Antibody Fv designs against the Chryseobacterium head decoration protein

The target is the head decoration protein from Chryseobacterium.

Target sequence: MSKLGLKKTVVAGDKIIFAHVLETALGGFVLDTTGLTVGDKLLAGTAFSYDEATRMAKPDQTNPKGLLYEDVVIDSATSVDIVLRGTVYANRIPALTDALKAKMPQIIFSLSK

Starting Fv sequence: VH: QVQLVQSGAEVKKPGSSVKVSCKASGGFFDYSYLSWVRQAPGQGLEYLGYINIFYDTARYNQKFKGRVTITADKSTSTAYMELSSLRSEDTAVYYCARGGLIWVWSNGLKYWGQGTMVTVSS VL: DVVMTQSPLSLPVTLGQPASISCRSSQSLVDSDGDTYLYWFQQRPGQSPRRLIYKASNRDSGVPDRFSGSGSGTDFTLKISRVEAEDVGVYYCMQDDEDLDTFGQGTKLEIK

The two are predicted to dock like this:
């Protein structure tokens, strides 16, 4: 109820976000929990960056490399998969702006429901 | 690591306004929901409203509609709550609290400021 | 508006004994993802509120295991298995729904 409500983002978790996944970041990454709250749910479609040397990945609206593949519960050991190339249902992604889309040109943002 | 530090105590006369600040550190201010909660002496917690800082949009408790304004300044990582037309019953401690982030389903106000006492008296 | 009702409002307890605080919401707090958006806070005298329990039953880091939350739908309980002196304070339940957060009236826990 409240997660889908008027005061918060309207995007529900557990919906399929990706129509096609063509490429993911290799080798897997661990979530950097800095500024995040352990126990909360981080939503699929969140823009992410990562550091290949440290194998850490974080939410990043400024310099994203891709999108979070599936919802994860925030914890210090949480693994994340990051989609670099594919097609997404744009209406299912929270906080998706034209500026953010332009930073990920290998992702096709479909308006299909 | 998220910290919220509020402005100091204020003494105000009826009919005036007060503006309380809340400076955040520890990351993701630009992408957060930030809430304001007050507590009159000896009373319970009362929710005033929140701001979605990313979209710069605020929602207010109907009880306070028209008297409360919540804003944020991304360049200083500081949120503000202004309460106008002050009455003696507005005497309370005012707290800021961080809600969720735009990509995180609500976290239920994990982080709280130290509170700001506002006293309204003649 | 979602109304949160706590009972009792005053709870004197002997040290070392259990305590139980009830919270009832005017509508279900269970969301479509199966999570329950009910939270418990402790406010010690002179301090800011501190979150104890998130999503009905999950303890925050650093919260002693003598605190537990339970319940579903509209009826929730905070339990303290053995009350200690530092547990004195006021306890609030809070809901996080589509409109605005609302708090229960508070339950003052004190040592008798």
């Amino acid at each position: 109820m409240s997660k889908l409500g008027l005061k918060k983002t309207v995007v529900a978790g557990d919906k399929i976000i990706f129509a096609h996944v063509l490429e993911t970041a290799l080798g897997g990454f661990v979530l950097d929990t800095t500024g995040l709250t352990v126990g909360d749910k981080l939503l699929a479609g969140t823009a992410f960056s990562y550091d290949e040397a440290t194998r850490m990945a974080k939410p990043d609206q400024t310099n994203p490399k891709g999108l979070l593949y599936e919802d994860v519960v925030i914890d210090s050991a949480t693994s994340v998969d990051i989609v670099l190339r594919g097609t997404v249902y744009a209406n299912r992604i929270p906080a998706l702006t034209d500026a953010l889309k332009a930073k990920m040109p290998q992702i096709i943002f479909s308006l299909s429901k | 690591q998220v910290q919220l530090v509020q402005s100091g105590a204020e003494v105000k006369k009826p009919g005036s306004s007060v503006k309380v600040s809340c400076k955040a550190s520890g990351g993701f201010f630009d992408y957060s929901y930030l809430s304001w909660v007050r507590q009159a002496p000896g009373q319970g917690l009362e929710y005033l409203g929140y701001i979605n800082i990313f979209y710069d949009t605020a929602r207010y408790n109907q009880k306070f509609k028209g008297r409360v304004t919540i804003t944020a300044d991304k360049s200083t990582s500081t949120a503000y709550m202004e309460l106008s037309s002050l009455r003696s019953e507005d005497t309370a401690v005012y707290y800021c609290a961080r809600g969720g982030l735009i990509w995180v389903w609500s976290n239920g106000l994990k982080y709280w400021g130290q509170g700001t006492m506002v006293t309204v008296s003649s | 508006d979602v109304v949160m009702t706590q009972s009792p409002l005053s709870l004197p307890v002997t040290l070392g004994q259990p305590a139980s605080i009830s919270c009832r919401s005017s509508q279900s707090l269970v969301d479509s993802d199966g999570d329950t958006y009910l939270y418990w806070f402790q406010q010690r005298p002179g301090q800011s509120p501190r979150r104890l329990i998130y999503k009905a039953s999950n303890r925050d880091s650093g919260v002693p295991d003598r605190f537990s939350g339970s319940g579903s739908g509209t009826d929730f309980t905070l339990k303290i298995s053995r009350v200690e002196a530092e547990d004195v304070g006021v306890y609030y339940c809070m809901q996080d729904d589509e409109d605005l957060d609302t708090f229960g009236q508070g339950t003052k826990l004190e040592i008798k």

All structures and binding changes described here are computational predictions, and none has been checked by measurement.

Carrying VH Trp103Val (numbered sequentially along each chain), the binder is predicted to bind far worse than its parent, the starting design. In the parent, this CDR-H3 tryptophan lies against target Leu42, Thr46, Pro59 and Gln61, and its backbone hydrogen-bonds to that of Leu43. The variant cannot be placed reliably on the target. Valine is probably too short to cover this patch, and the parent stays.

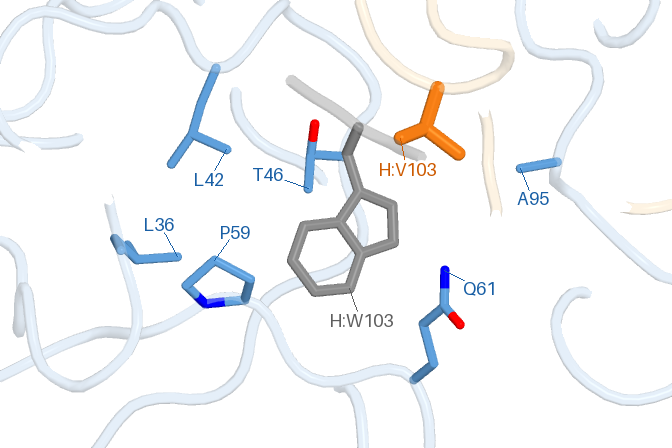
VH Trp103Val near target Leu42, Thr46, Pro59 and Gln61, with the old side chain gray, the new one orange and target residues blue. The close-ups each come from a single predicted structure, whose polar contacts are dashed; the description keeps to bonds found in a majority of the models.

One would expect the VH Trp103Tyr/VL Asp35Gly design to bind far more weakly than the parent. VL Asp35, in CDR-L1, only grazes target Lys41, so suspicion falls on VH 103, where tyrosine brings a hydroxyl to a largely nonpolar patch. With no dependable model of the complex, the substitutions cannot be judged separately. Neither is kept.

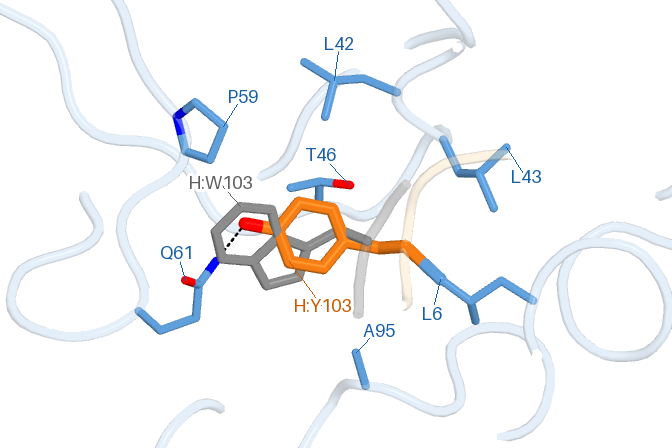
VH Trp103Tyr with target Leu42, Leu43, Thr46, Pro59 and Gln61.

Upon VH Tyr50Phe/VL Lys55Tyr, the complex is predicted to form about as readily as the parent's. VH Tyr50, in CDR-H2, rests on target Lys7 and hydrogen-bonds to its backbone, whereas phenylalanine lacks the hydroxyl and holds no lasting contact. In CDR-L2, VL 55 brushes target Gly39 and Lys41 either way, and also Asp40 as tyrosine. The bond to Lys7 appears dispensable, and the parent is retained.

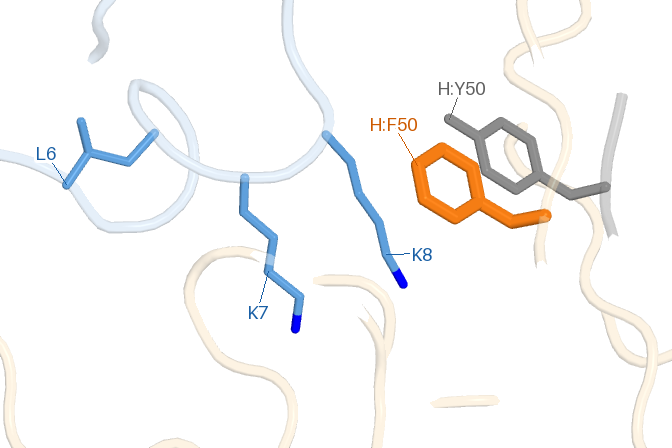
VH Tyr50Phe beside target Leu6, Lys7 and Lys8.

Against the parent, VH Trp103Tyr/VL Asp97Gln loses heavily on predicted binding. VL Asp97, in CDR-L3, has no stable contact to give up, while VH Trp103 covers the patch around target Leu42 and Pro59. The variant's binding geometry is uncertain. Tyrosine at VH 103 has now fared badly with different partners, which implicates it without isolating it, and the design is dropped.

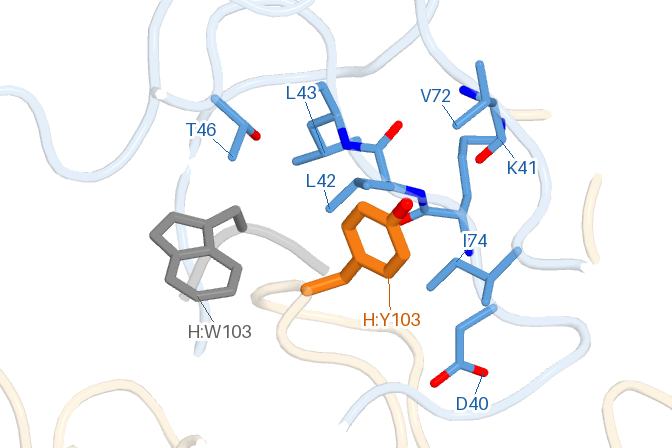
VH Trp103Tyr laid onto the parent's pose, with target Lys41, Leu42, Leu43 and Thr46.

With VH Tyr55Pro, predicted binding goes down sharply. This CDR-H2 tyrosine only skims target Ala95 and Leu96, so its contacts do not explain the loss, and the variant yields no trustworthy complex. Proline restricts the backbone and removes an amide hydrogen, so it may distort the loop that holds VH Phe54 against target Ala95 and Thr97. The tyrosine stays.

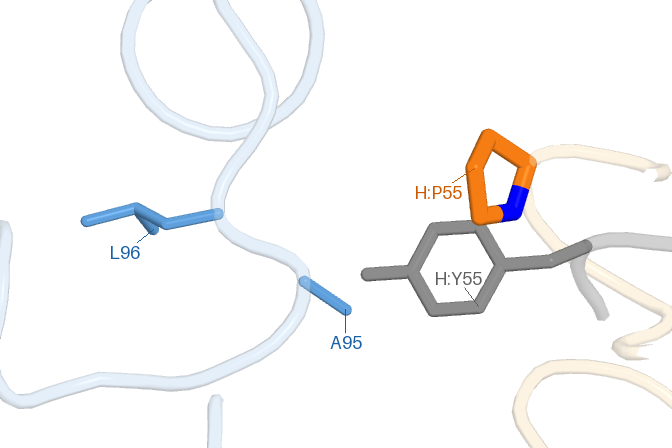
VH Tyr55Pro beside target Ala95 and Leu96.

Here VH Tyr33Gly/VL Glu98Asp keeps predicted binding roughly steady. VH Tyr33, in CDR-H1, leans on target Lys8 and hydrogen-bonds to the Thr9 backbone, while glycine merely brushes Leu4. In CDR-L3, VL 98 loses its faint touch on target Met1 and Lys7. The binder repositions, gaining hydrogen bonds from VH Gly26 and Tyr50 to the backbones of target Gly35 and Lys3, respectively, and bringing VH Asn52 against target Leu4. These gains may offset the losses, and the parent is unchanged.

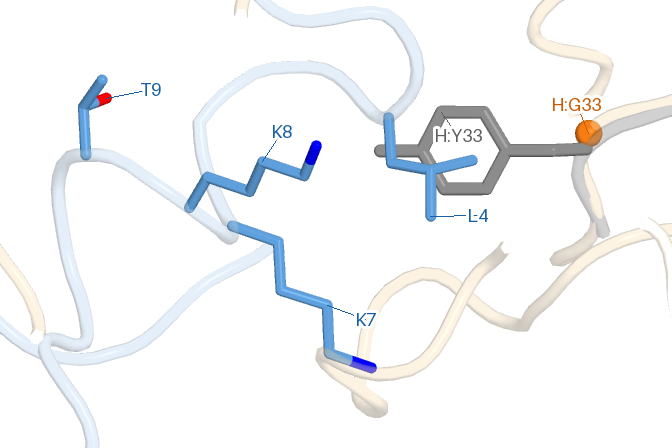
VH Tyr33Gly with target Leu4, Lys7, Lys8 and Thr9.

Carrying VH Tyr55Val/VL Glu98Met, the binder is predicted to bind worse than the parent. Both original residues are peripheral, VH Tyr55 near target Ala95 and Leu96, and VL Glu98 near target Met1 and Lys7. Such light contacts explain little, and the variant has no well-defined placement. Taken with the proline result, this hints that tyrosine supports CDR-H2, although the methionine may contribute. Neither substitution is kept.

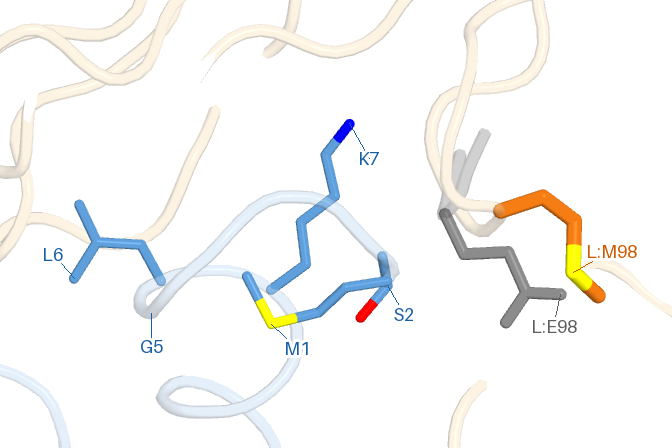
VL Glu98Met with target Met1, Ser2 and Lys7.

One would expect the VH Trp105Val design to bind far more tightly than the parent. Both residues pair their CDR-H3 backbone with that of target Lys41, on a strand. The tryptophan side chain reaches over to target Leu4, whereas valine settles on Lys41 and Leu43, right beside the hydrogen bond. A compact, beta-branched residue favors extended backbone and plausibly reinforces this pairing. This design becomes the parent.

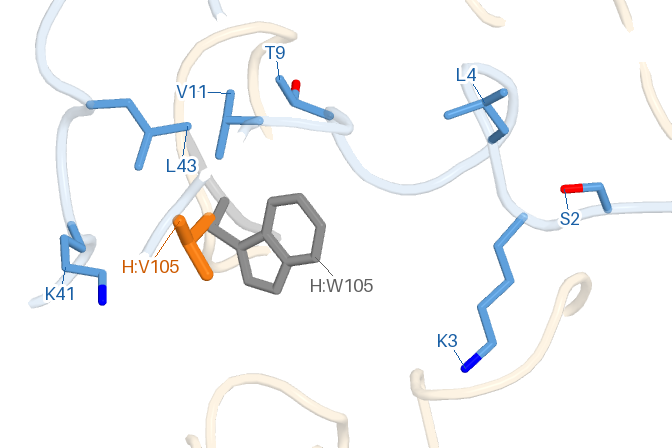
VH Trp105Val with target Leu4, Lys41 and Leu43.

Upon VH Leu101Asp/Ile102Gly, the complex is predicted to form far less readily. In the parent's CDR-H3, Leu101 lightly touches target Gly35 and Leu36, and Ile102 sits against target Ala95. No reliable complex emerges for the variant. A charge near nonpolar surface, lost packing and a looser loop could each be responsible. Both substitutions are discarded.

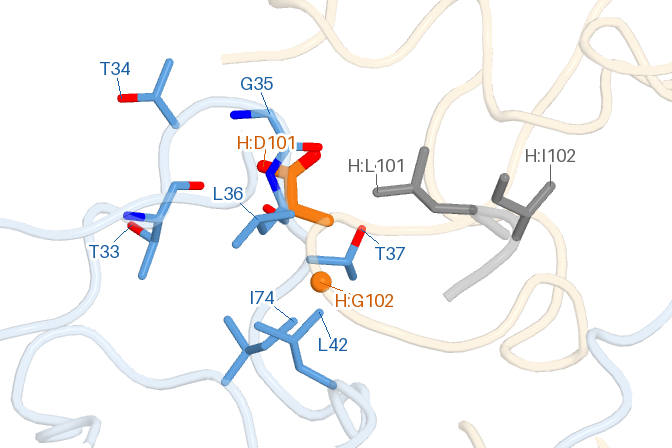
VH Leu101Asp/Ile102Gly laid onto the parent's pose, with target Gly35, Leu36, Thr37 and Leu42.

Against the parent, VH Phe28His/Phe54Asn is expected to lose on binding by a wide margin. Phe28, in CDR-H1, covers target Gly35, Leu36 and Pro59, and Phe54, in CDR-H2, meets target Ala95 and Thr97. The variant's position is unresolved. More polar side chains probably suit these surfaces poorly, though either change could dominate. Both phenylalanines stay.

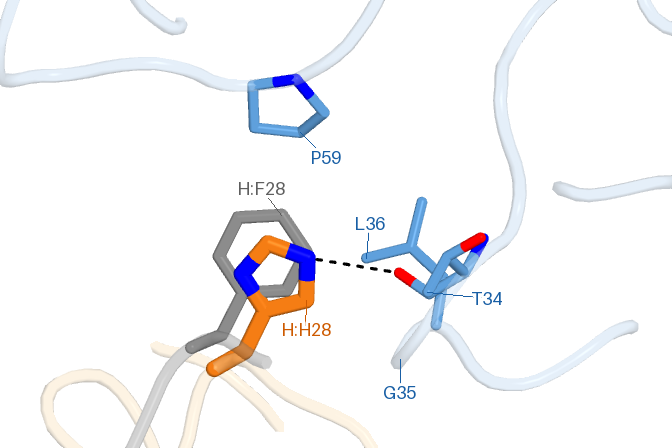
VH Phe28His with target Gly35, Leu36 and Pro59.

With VH Trp103Phe/Asn107Thr, predicted binding goes up greatly. The binder shifts, and Phe103 gives up target Gln61 but keeps Leu42, Thr46, Pro59 and the backbone bond to Leu43. Further along CDR-H3, Asn107 only grazes target Lys8 in the parent, whereas Thr107 lies against target Gly39 and Asp40 and hydrogen-bonds to Asp40 through both backbone and side chain. A phenyl ring seems sufficient for the patch, and threonine appears to add a polar anchor, but the credit cannot be divided. Both pass into the new parent.

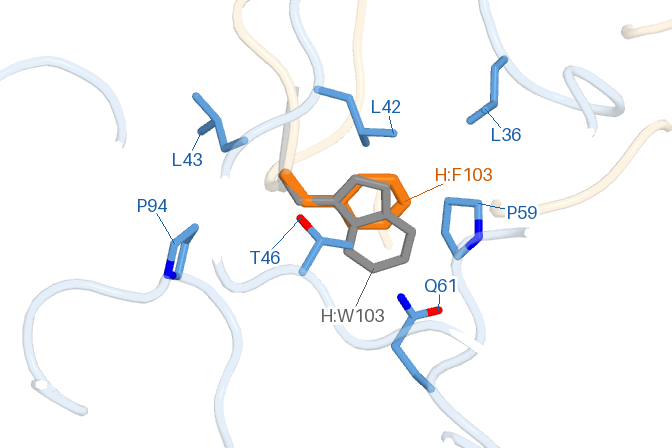
VH Trp103Phe with target Leu42, Leu43, Thr46, Pro59 and Gln61.

Here VH Val104Lys lowers predicted binding steeply. This CDR-H3 valine nestles against target Asp40, Lys41 and Leu42. Lysine might seem a good partner for Asp40, but the variant finds no convincing placement. Its long, charged side chain may fit poorly against target Leu42 or be repelled by Lys41. Valine is retained.

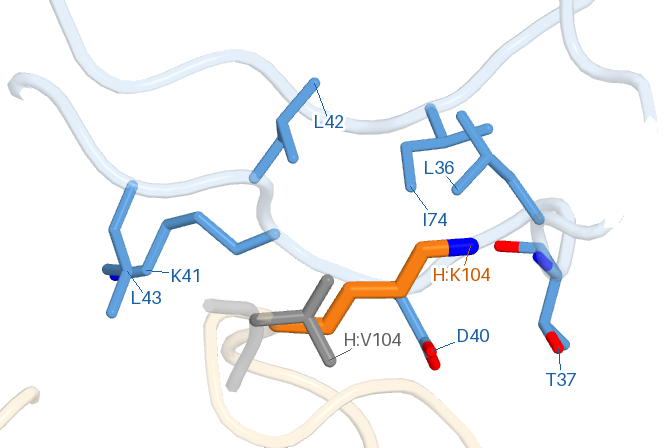
VH Val104Lys laid onto the parent's pose, with target Asp40, Lys41 and Leu42.

Carrying VH Tyr31Met/Val105Ser, the binder is predicted to bind far worse than the parent. Met31, in CDR-H1, preserves the tyrosine's contact with target Gln61. Ser105 keeps the backbone bond and packing with target Lys41 but loses Leu43. The binder moves, and new contacts from VH Gly26, Phe103 and Tyr111 to target Gly35, Leu36 and Thr37, respectively, do not compensate. Losing valine's nonpolar branch is the likelier cause, though it is not isolated, and the parent stands.

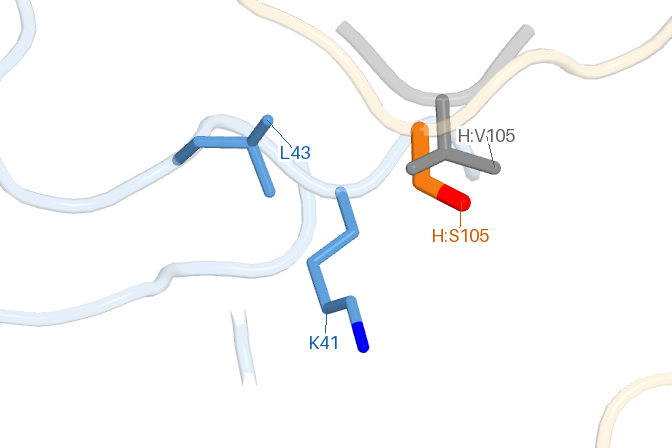
VH Val105Ser beside target Lys41 and Leu43.

One would expect the VH Phe103Asn/Lys110Gln design to bind far more weakly than the parent. Asn103 retains the backbone bond to target Leu43 and both touches and hydrogen-bonds to Thr46, but lets go of Leu42 and Pro59. Gln110, also in CDR-H3, stays on target Thr37 and adds a bond to the Val38 backbone. As the binder shifts, VH Tyr55 bonds to the backbone of target Ala95, and VH Leu101 meets target Leu36 and Pro59. The added contacts apparently cannot replace the aromatic packing, and the design is set aside.

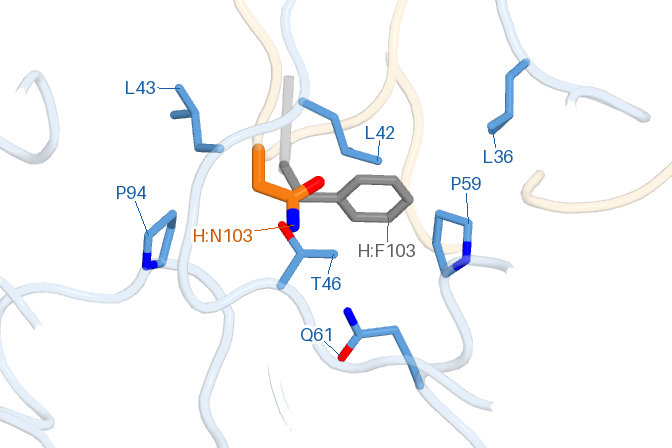
VH Phe103Asn with target Leu42, Leu43, Thr46 and Pro59.

Upon VH Lys110Ser/VL Tyr37Arg, the complex is predicted to form more readily. Like lysine, VH Ser110 rests against target Thr37, but it also hydrogen-bonds to it, as suits a short hydroxyl side chain. VL 37, in CDR-L1, has no persistent contact before or after. VL Asp33 now lies near target Asp14, a potentially unfavorable pairing of like charges. Serine offers the more visible explanation, though arginine could act indirectly, and both are carried forward.

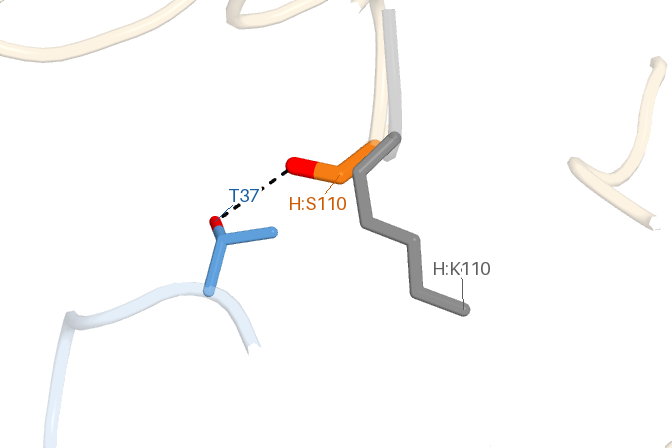
VH Lys110Ser beside target Thr37.

This last design is the best overall and is predicted to bind far better than the start. It carries VH Trp103Phe/Trp105Val/Asn107Thr/Lys110Ser and VL Tyr37Arg.

Final Fv sequence: VH: QVQLVQSGAEVKKPGSSVKVSCKASGGFFDYSYLSWVRQAPGQGLEYLGYINIFYDTARYNQKFKGRVTITADKSTSTAYMELSSLRSEDTAVYYCARGGLIFVVSTGLSYWGQGTMVTVSS VL: DVVMTQSPLSLPVTLGQPASISCRSSQSLVDSDGDTRLYWFQQRPGQSPRRLIYKASNRDSGVPDRFSGSGSGTDFTLKISRVEAEDVGVYYCMQDDEDLDTFGQGTKLEIK

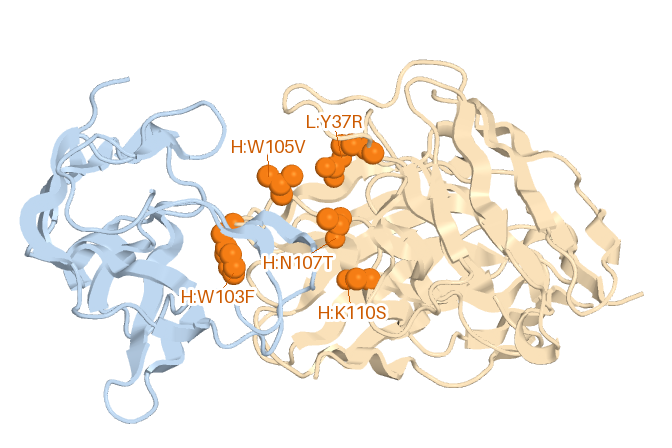
The whole final complex, with the target pale blue, the binder pale orange and side chains that differ from the start as orange spheres.

The predictions favor a CDR-H3 that runs along the target from Gly39 to Leu43, with backbone hydrogen bonds from VH 103 to Leu43 and from VH 105 to Lys41. VH 103 does best as a hydrophobic aromatic over target Leu42, Thr46 and Pro59. Phenylalanine and tryptophan both serve, while every design with valine, tyrosine or asparagine there falls far behind. Compact, nonpolar valines are favored at VH 104 and 105, and valine over tryptophan at 105 is the only gain traced to a single substitution. Small hydroxyl residues at VH 107 and 110, bonding to target Asp40 and Thr37, also look favorable, although each comes paired with another change.

Around this core, the models favor keeping VH Phe28 on target Gly35, Leu36 and Pro59, VH Phe54 and Ile102 on target Ala95, and VH Leu101 and Tyr55 alongside them. The salt bridge from VL Asp33 to target Lys41 is present in both the starting and final models but is untested. The contacts of VH Tyr33 and Tyr50 with target Lys7 to Thr9 appear expendable. The predictions argue against proline at VH 55, lysine at VH 104, a bulky ring at VH 105, and trading nonpolar packing for polar side chains, even when the trade adds hydrogen bonds.